# A nanobody against a Death-on-curing family protein

A glutamate places its charge right beside a phenylalanine ring on a helical face of our target, the Death-on-curing family protein from Succinatimonas hippei. The binder is a nanobody, numbered sequentially rather than by an antibody scheme. All structures and outcomes here are computed predictions of the interface, not measurements.

Target: MKKYDTQTIVFLHDEIIKHYGGLGGIKNYNLLEACLSSGFAGFGDIELYKTTLEKIAKIAFSIIKNHPFNDGNKRTGIATMEFLLNLNNTELIISNDELYDITMDISTGKADEQKLSLILKQHTKHFL

Starting nanobody: EVQLVESGGGLVQAGGSLRLSCVASGITEDIYVLAWYRQPPGNERDWVATIIKEPEFLADSVKGRFTVSRDNAKNTLYLQMNSLEPEDTATYYCWDMFGRIWGQGTLVTVSS

In silico complex, binder last:
Amino acid sequence: MKKYDTQTIVFLHDEIIKHYGGLGGIKNYNLLEACLSSGFAGFGDIELYKTTLEKIAKIAFSIIKNHPFNDGNKRTGIATMEFLLNLNNTELIISNDELYDITMDISTGKADEQKLSLILKQHTKHFL
Amino acid sequence: EVQLVESGGGLVQAGGSLRLSCVASGITEDIYVLAWYRQPPGNERDWVATIIKEPEFLADSVKGRFTVSRDNAKNTLYLQMNSLEPEDTATYYCWDMFGRIWGQGTLVTVSS
Repeated sequence: MKKYDTQTIVFLHDEIIKHYGGLGGIKNYNLLEACLSSGFAGFGDIELYKTTLEKIAKIAFSIIKNHPFNDGNKRTGIATMEFLLNLNNTELIISNDELYDITMDISTGKADEQKLSLILKQHTKHFL
Repeated sequence: EVQLVESGGGLVQAGGSLRLSCVASGITEDIYVLAWYRQPPGNERDWVATIIKEPEFLADSVKGRFTVSRDNAKNTLYLQMNSLEPEDTATYYCWDMFGRIWGQGTLVTVSS
């Protein structure tokens, strides 16, 4: 999985707030870092999220669910997901309605990171 | 309604350069988090570049040859393409990640 820094996600959130409105800023910076690290959780050499898609799904899920920003957490979680897919040579091919539905299901507790990972497997294409 | 319009495509010889532009039209005030994709003839669409505010991110195949930038005052995304190769021949599209909107594309043909 290609590297990026936390400041990139902060910039992404800044742009989301400028475009869609809402209260800017980070609610909890350590929580944001925890969300971004969540895809790499494990015990010693054992990773809980083994594939790139599983890692990306966990990161996006964590941002949407845990609210590291004051506003725009759903949109930032989805935008982070698409950005990370792009960095890893993967295009997300999904309807806006389905993307909205999974985002709401995560926010309300109806879906978890495993469900999001399955959606990504069904709706992504790898480039060479 | 927002539309993205690419321009700057054309025929260029290998080793040459082109600069592509993507301009938002309609009632959009700002364009945020934009990407370039390309579709070679008869092939799938490939990611080329993304810019988020300031840092640019480039596909490995174009690193060192392409740069991406934006001018927020003009709602314009640029792709500077240098040292072009025949394999860069494609229709180039800009993508608005927030609106999930594609442009109509501009054709780049690189001859040997």

That glutamate, E82, meets the binder's CDR3, while CDR2 covers target F11, L12, F83 and L87. CDR1 lies near target E15, K18 and H19. The starting nanobody is our first lead.

## Trial 1: D30L/Y32T/K53F/W95Y

The binder with D30L/Y32T/K53F/W95Y is predicted to underperform the current lead by far. In CDR1, position 30 still only grazes target H19, and threonine keeps just E15 of the tyrosine's E15, K18 and H19 contacts. K53F in CDR2 loses target F11 and a salt bridge to D14, while W95Y in CDR3 loses a hydrogen bond to E82. New framework contacts apparently cannot compensate.

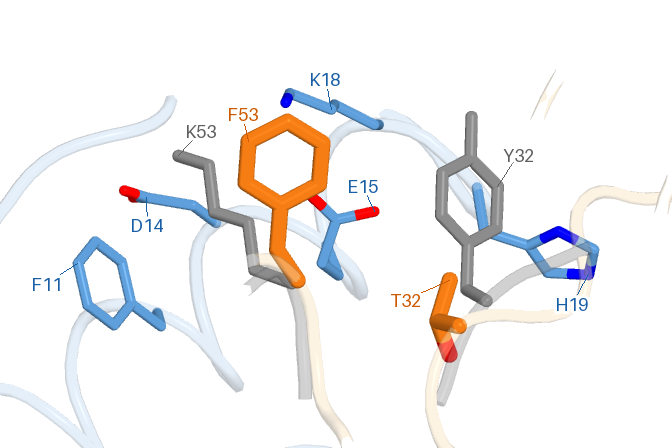
K53F and Y32T near target F11, D14, E15, K18 and H19, with old side chains gray, new ones orange and target residues blue. Here and below, any dashes link polar atoms that lie close in one sampled model; the discussion ignores those that don't recur across predictions.

## Trial 2: D30S/P55S/M97A/G99N

The D30S/P55S/M97A/G99N variant is predicted to bind much worse. It has no reliable pose, so I can only reason from the old contacts. Binder D30 and G99 hardly touch the target, but P55 rests on target F11 and M97 on A79, E82 and F83. Alanine may leave the latter patch uncovered.

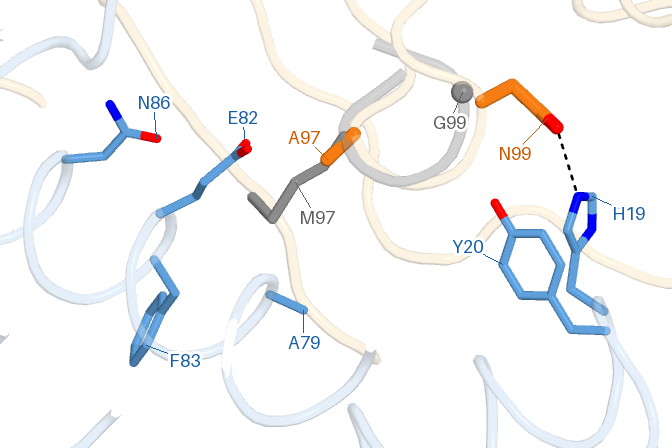
M97A and G99N near target Y20, A79, E82 and F83.

## Trial 3: Y32Q/T50F/F57V/M97N

Y32Q/T50F/F57V/M97N versus the current lead: a large predicted advantage to the lead. No convincing placement emerges. The mutations remove CDR2's ring from target T8, F83 and L87, add bulk near F83 and N86, and put amides at binder positions 32 and 97. Disrupted packing around target F83 is a plausible cause.

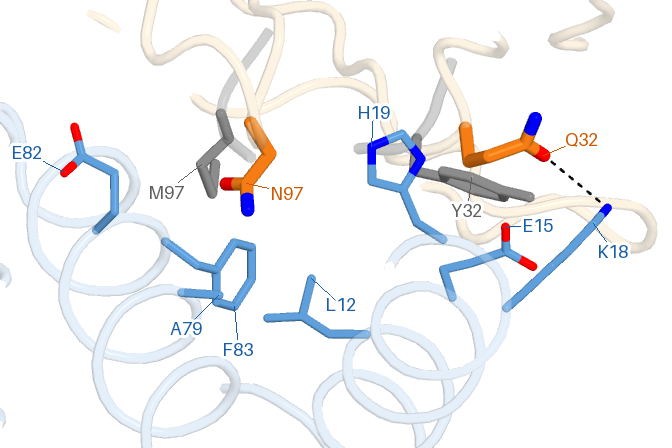
M97N and Y32Q near target E15, H19, A79, E82 and F83.

## Trial 4: F98Y/G99E

With F98Y/G99E in CDR3, the binder is expected to fall short of the current lead. Tyrosine keeps target I16, H19 and Y20 but loses L12, E15 and the backbone hydrogen bond to Y20. The glutamate finds no lasting partner. Perhaps the hydroxyl fits poorly, or the added acid shifts the loop.

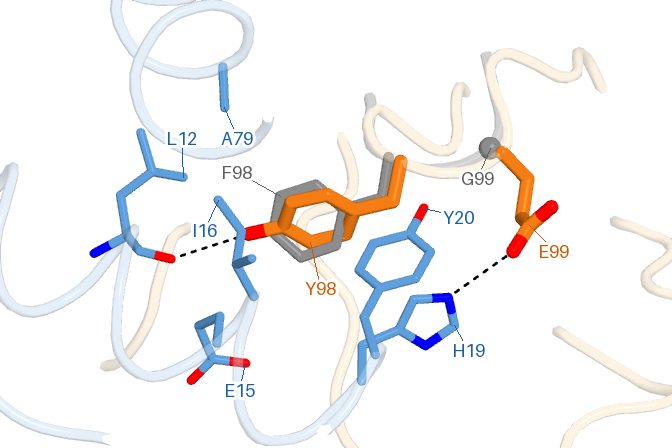
F98Y and G99E near target L12, E15, I16, H19 and Y20.

## Trial 5: M97L

For M97L, modelled binding is about the same. Leucine covers target A79, E82 and F83 just as methionine does, suggesting that this spot needs a medium-sized hydrophobe rather than sulfur. The lead stays unchanged.

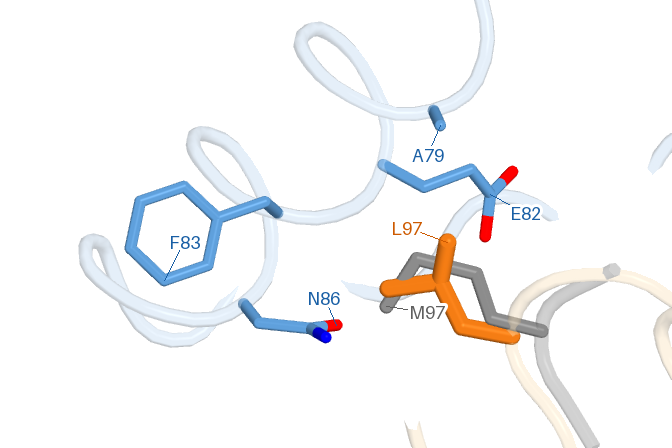
M97L beside target A79, E82 and F83.

## Trial 6: K53W/G99L

Between K53W/G99L and the current lead, the prediction strongly favors the lead. The variant's pose is uncertain. Tryptophan cannot replace the lysine's salt bridge to target D14, and leucine adds bulk near target Y20 and N96. Either might be responsible.

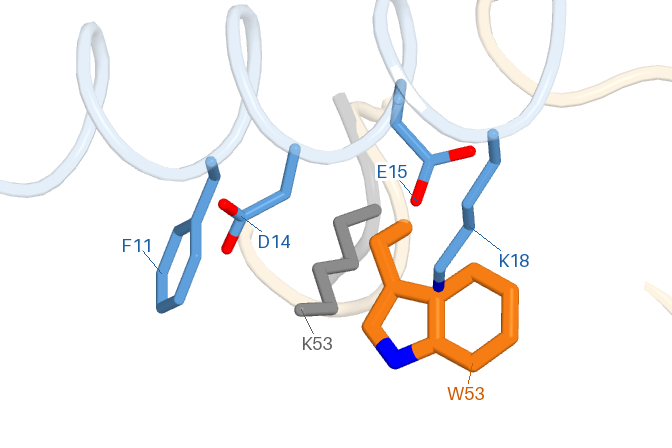
K53W near target F11, D14, E15 and K18.

## Trial 7: E29N/Y32G/F98L/G99R

The binder with E29N/Y32G/F98L/G99R is predicted to outbind the current lead, and all four mutations carry forward. Position 29 has no stable contact either way, and glycine gives up most of the tyrosine's packing. Binder L98 touches less than phenylalanine but keeps target I16, H19 and the backbone bond to Y20. The new R99 both packs against and hydrogen bonds to target H19. That may explain the gain, though no variant isolates it.

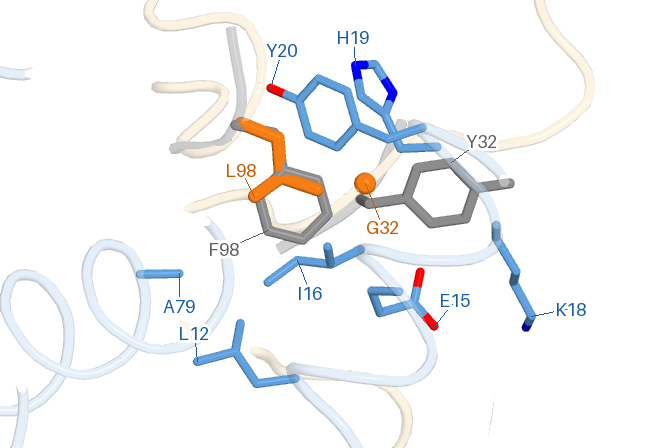
F98L and Y32G near target E15, I16, K18, H19 and Y20.

## Trial 8: I52D/K53S/R99P/R100K

The I52D/K53S/R99P/R100K variant should, by the model, bind far worse. It cannot be placed with confidence. Aspartate brings charge to the hydrophobic patch of target F11, L12 and F83, while serine and proline remove the side chains reaching D14 and H19. Binder R100 normally links target E82, N96 and the I94 backbone, a network that lysine's single amine would probably struggle to maintain.

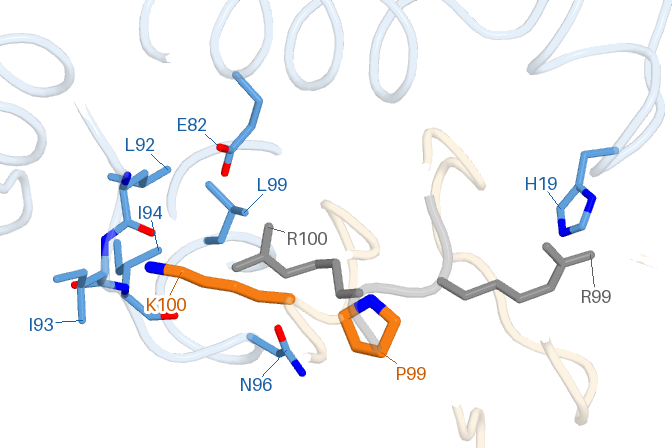
R100K and R99P near target H19, E82, I94, N96 and L99.

## Trial 9: F57P

F57P against the current lead: the lead is far ahead in predicted binding. Proline retains target L87 but loses T8 and F83, and the salt bridges to target D14 and E15 also disappear. This mutation alone does the damage, probably by removing a broad ring and distorting CDR2.

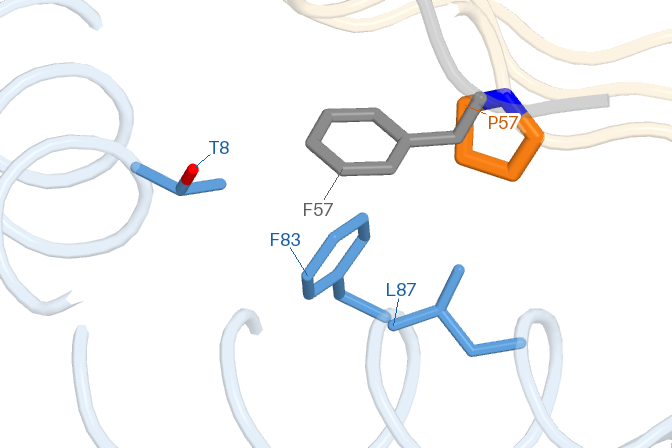
F57P beside target T8, F83 and L87.

## Trial 10: D30G

With D30G, the binder is expected to surpass the current lead, which it replaces. The aspartate has by now settled against target K18 and H19, hydrogen bonding to the latter. Glycine drops these contacts, and CDR2 loses its D14 salt bridge, while binder N29 gains packing on H19. Flexibility may help CDR1 settle, but the contacts alone don't explain the improvement.

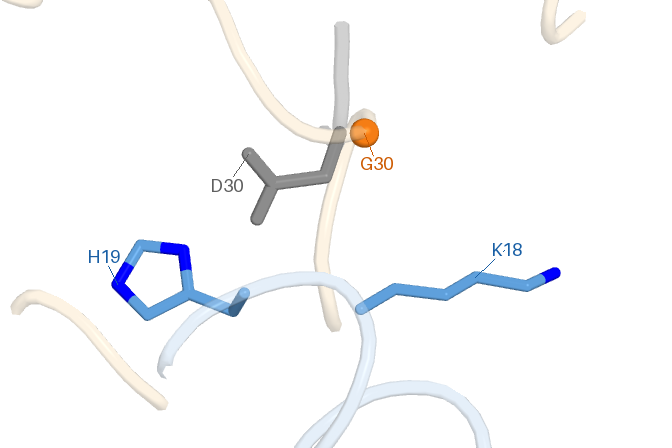
D30G near target K18 and H19.

## Trial 11: N29D/E54R/F57V/R99D

For N29D/E54R/F57V/R99D, computed binding is much weaker. Binder D29 loses asparagine's bond to the target H19 backbone, and D99 keeps a hydrogen bond to H19 without arginine's packing. Position 54 touches target F11 either way. Valine holds only F83 where the ring now spans Y4, T8, F83 and L87, so lost packing at both sites likely contributes.

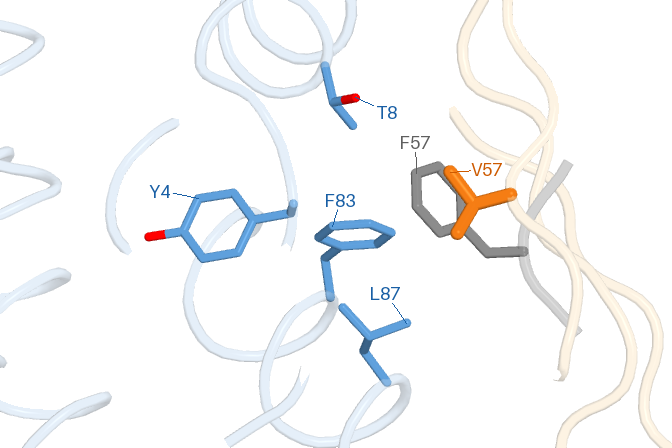
F57V beside target Y4, T8, F83 and L87.

## Trial 12: G32D/I52E/F57I/L98T

G32D/I52E/F57I/L98T versus the current lead: the predicted advantage lies heavily with the lead. There is no dependable pose to inspect. One new acid could repel target E15, and the other faces hydrophobic F11, L12 and F83. Position 57 also loses its ring, and threonine offers target I16 less nonpolar surface than leucine.

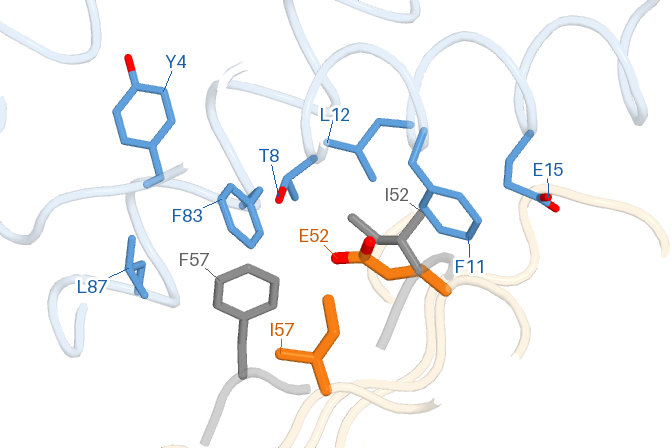
I52E and F57I near target T8, F11, L12, F83 and L87.

## Trial 13: F57H

The binder with F57H is predicted to roughly match the current lead, which stays. Histidine lets go of target Y4 and T8 but holds both F83 and L87. Since proline and valine each keep only one of that pair, I infer that a flat ring bridging both is what matters.

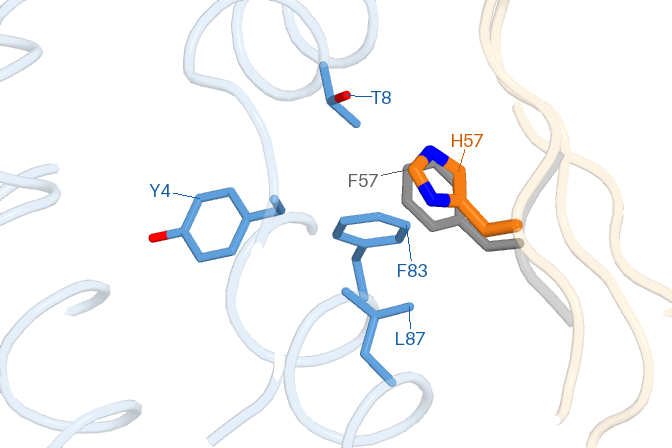
F57H beside target Y4, T8, F83 and L87.

## Trial 14: T28N/N29D/G32Y/M97Q

The T28N/N29D/G32Y/M97Q variant is expected to bind far worse. Position 28 stays clear of the target, and D29 hydrogen bonds to target H19 but no longer packs there. Tyrosine regains target E15, K18 and H19, while glutamine trades packing on A79 for a bond to its backbone. With salt bridges gained too, the contacts hardly explain the drop, though burying a polar group at 97 could be costly.

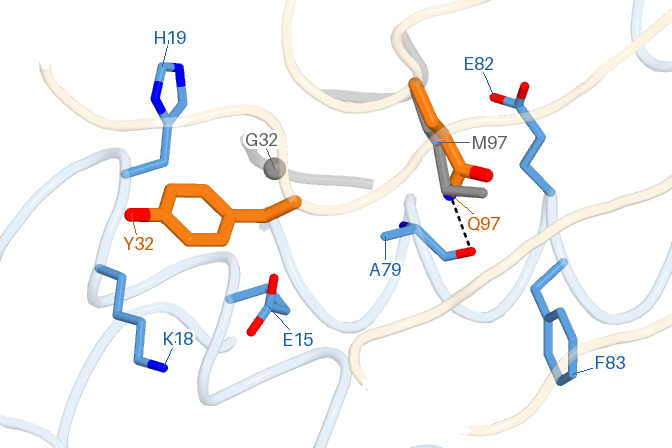
M97Q and G32Y near target E15, K18, H19, A79 and E82.

## Trial 15: P55A/L58Y

P55A/L58Y in CDR2 against the current lead: a predicted tie, so neither mutation is kept. Alanine packs on target F11 where proline only brushes T8, and tyrosine loses a marginal contact with K2. Binder K53 recovers its salt bridge to target D14, with no evident net benefit.

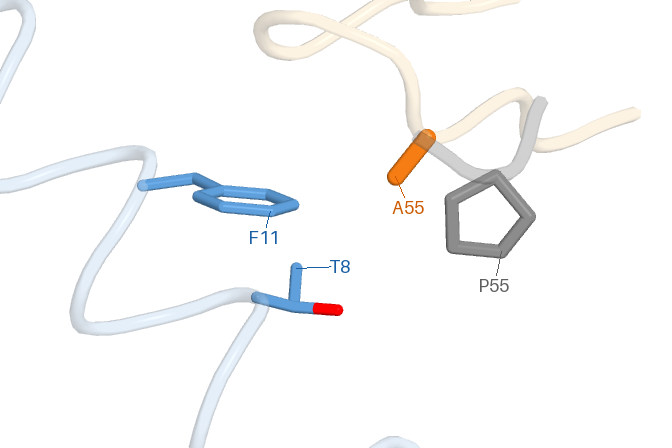
P55A near target T8 and F11.

## Trial 16: I31L/P55A

With I31L/P55A, the binder is predicted to outperform the current lead, and both mutations are kept. Neither new side chain touches the target steadily, and the old ones scarcely did. Framework W47 gains packing and a backbone hydrogen bond with target E91, although binder D46 now sits near that like charge. The benefit seems indirect and cannot be assigned to either mutation alone.

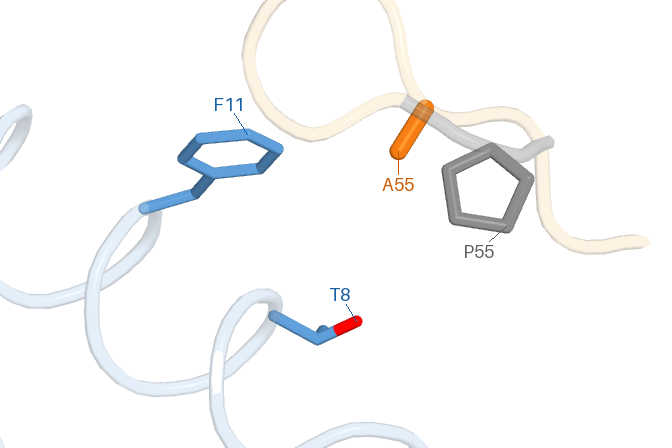
P55A near target T8 and F11.

## The final design

The best design overall carries E29N/D30G/I31L/Y32G/P55A/F98L/G99R. It is predicted to bind far better than the start, with a confidently modelled interface.

Final nanobody: EVQLVESGGGLVQAGGSLRLSCVASGITNGLGVLAWYRQPPGNERDWVATIIKEAEFLADSVKGRFTVSRDNAKNTLYLQMNSLEPEDTATYYCWDMLRRIWGQGTLVTVSS

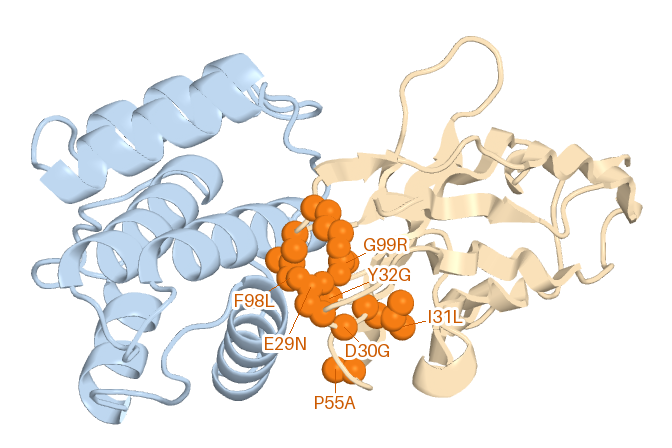
The final complex, with the target pale blue, the binder pale orange and side chains that differ from the start as orange spheres.

## What this target wants

The predictions favor hydrophobic cover for target F11, L12, F83 and L87, with isoleucine at binder position 52, a flat ring at 57 and framework W47 alongside. Methionine or leucine suits 97, against target A79 and E82, and leucine at 98 fits against I16 while keeping a backbone bond to Y20.

Around this core, the favored design meets target E82 with W95 and R100, D14 with K53, and E15 with R70. It holds target H19 with N29 and R99, and has glycines at 30 and 32.

The predictions argue against proline at 57 and, less directly, against acids at 52 or 99, aromatics at 53, and small or polar residues at 97. Only the proline was tested alone, so the other warnings are inferences from combined mutations.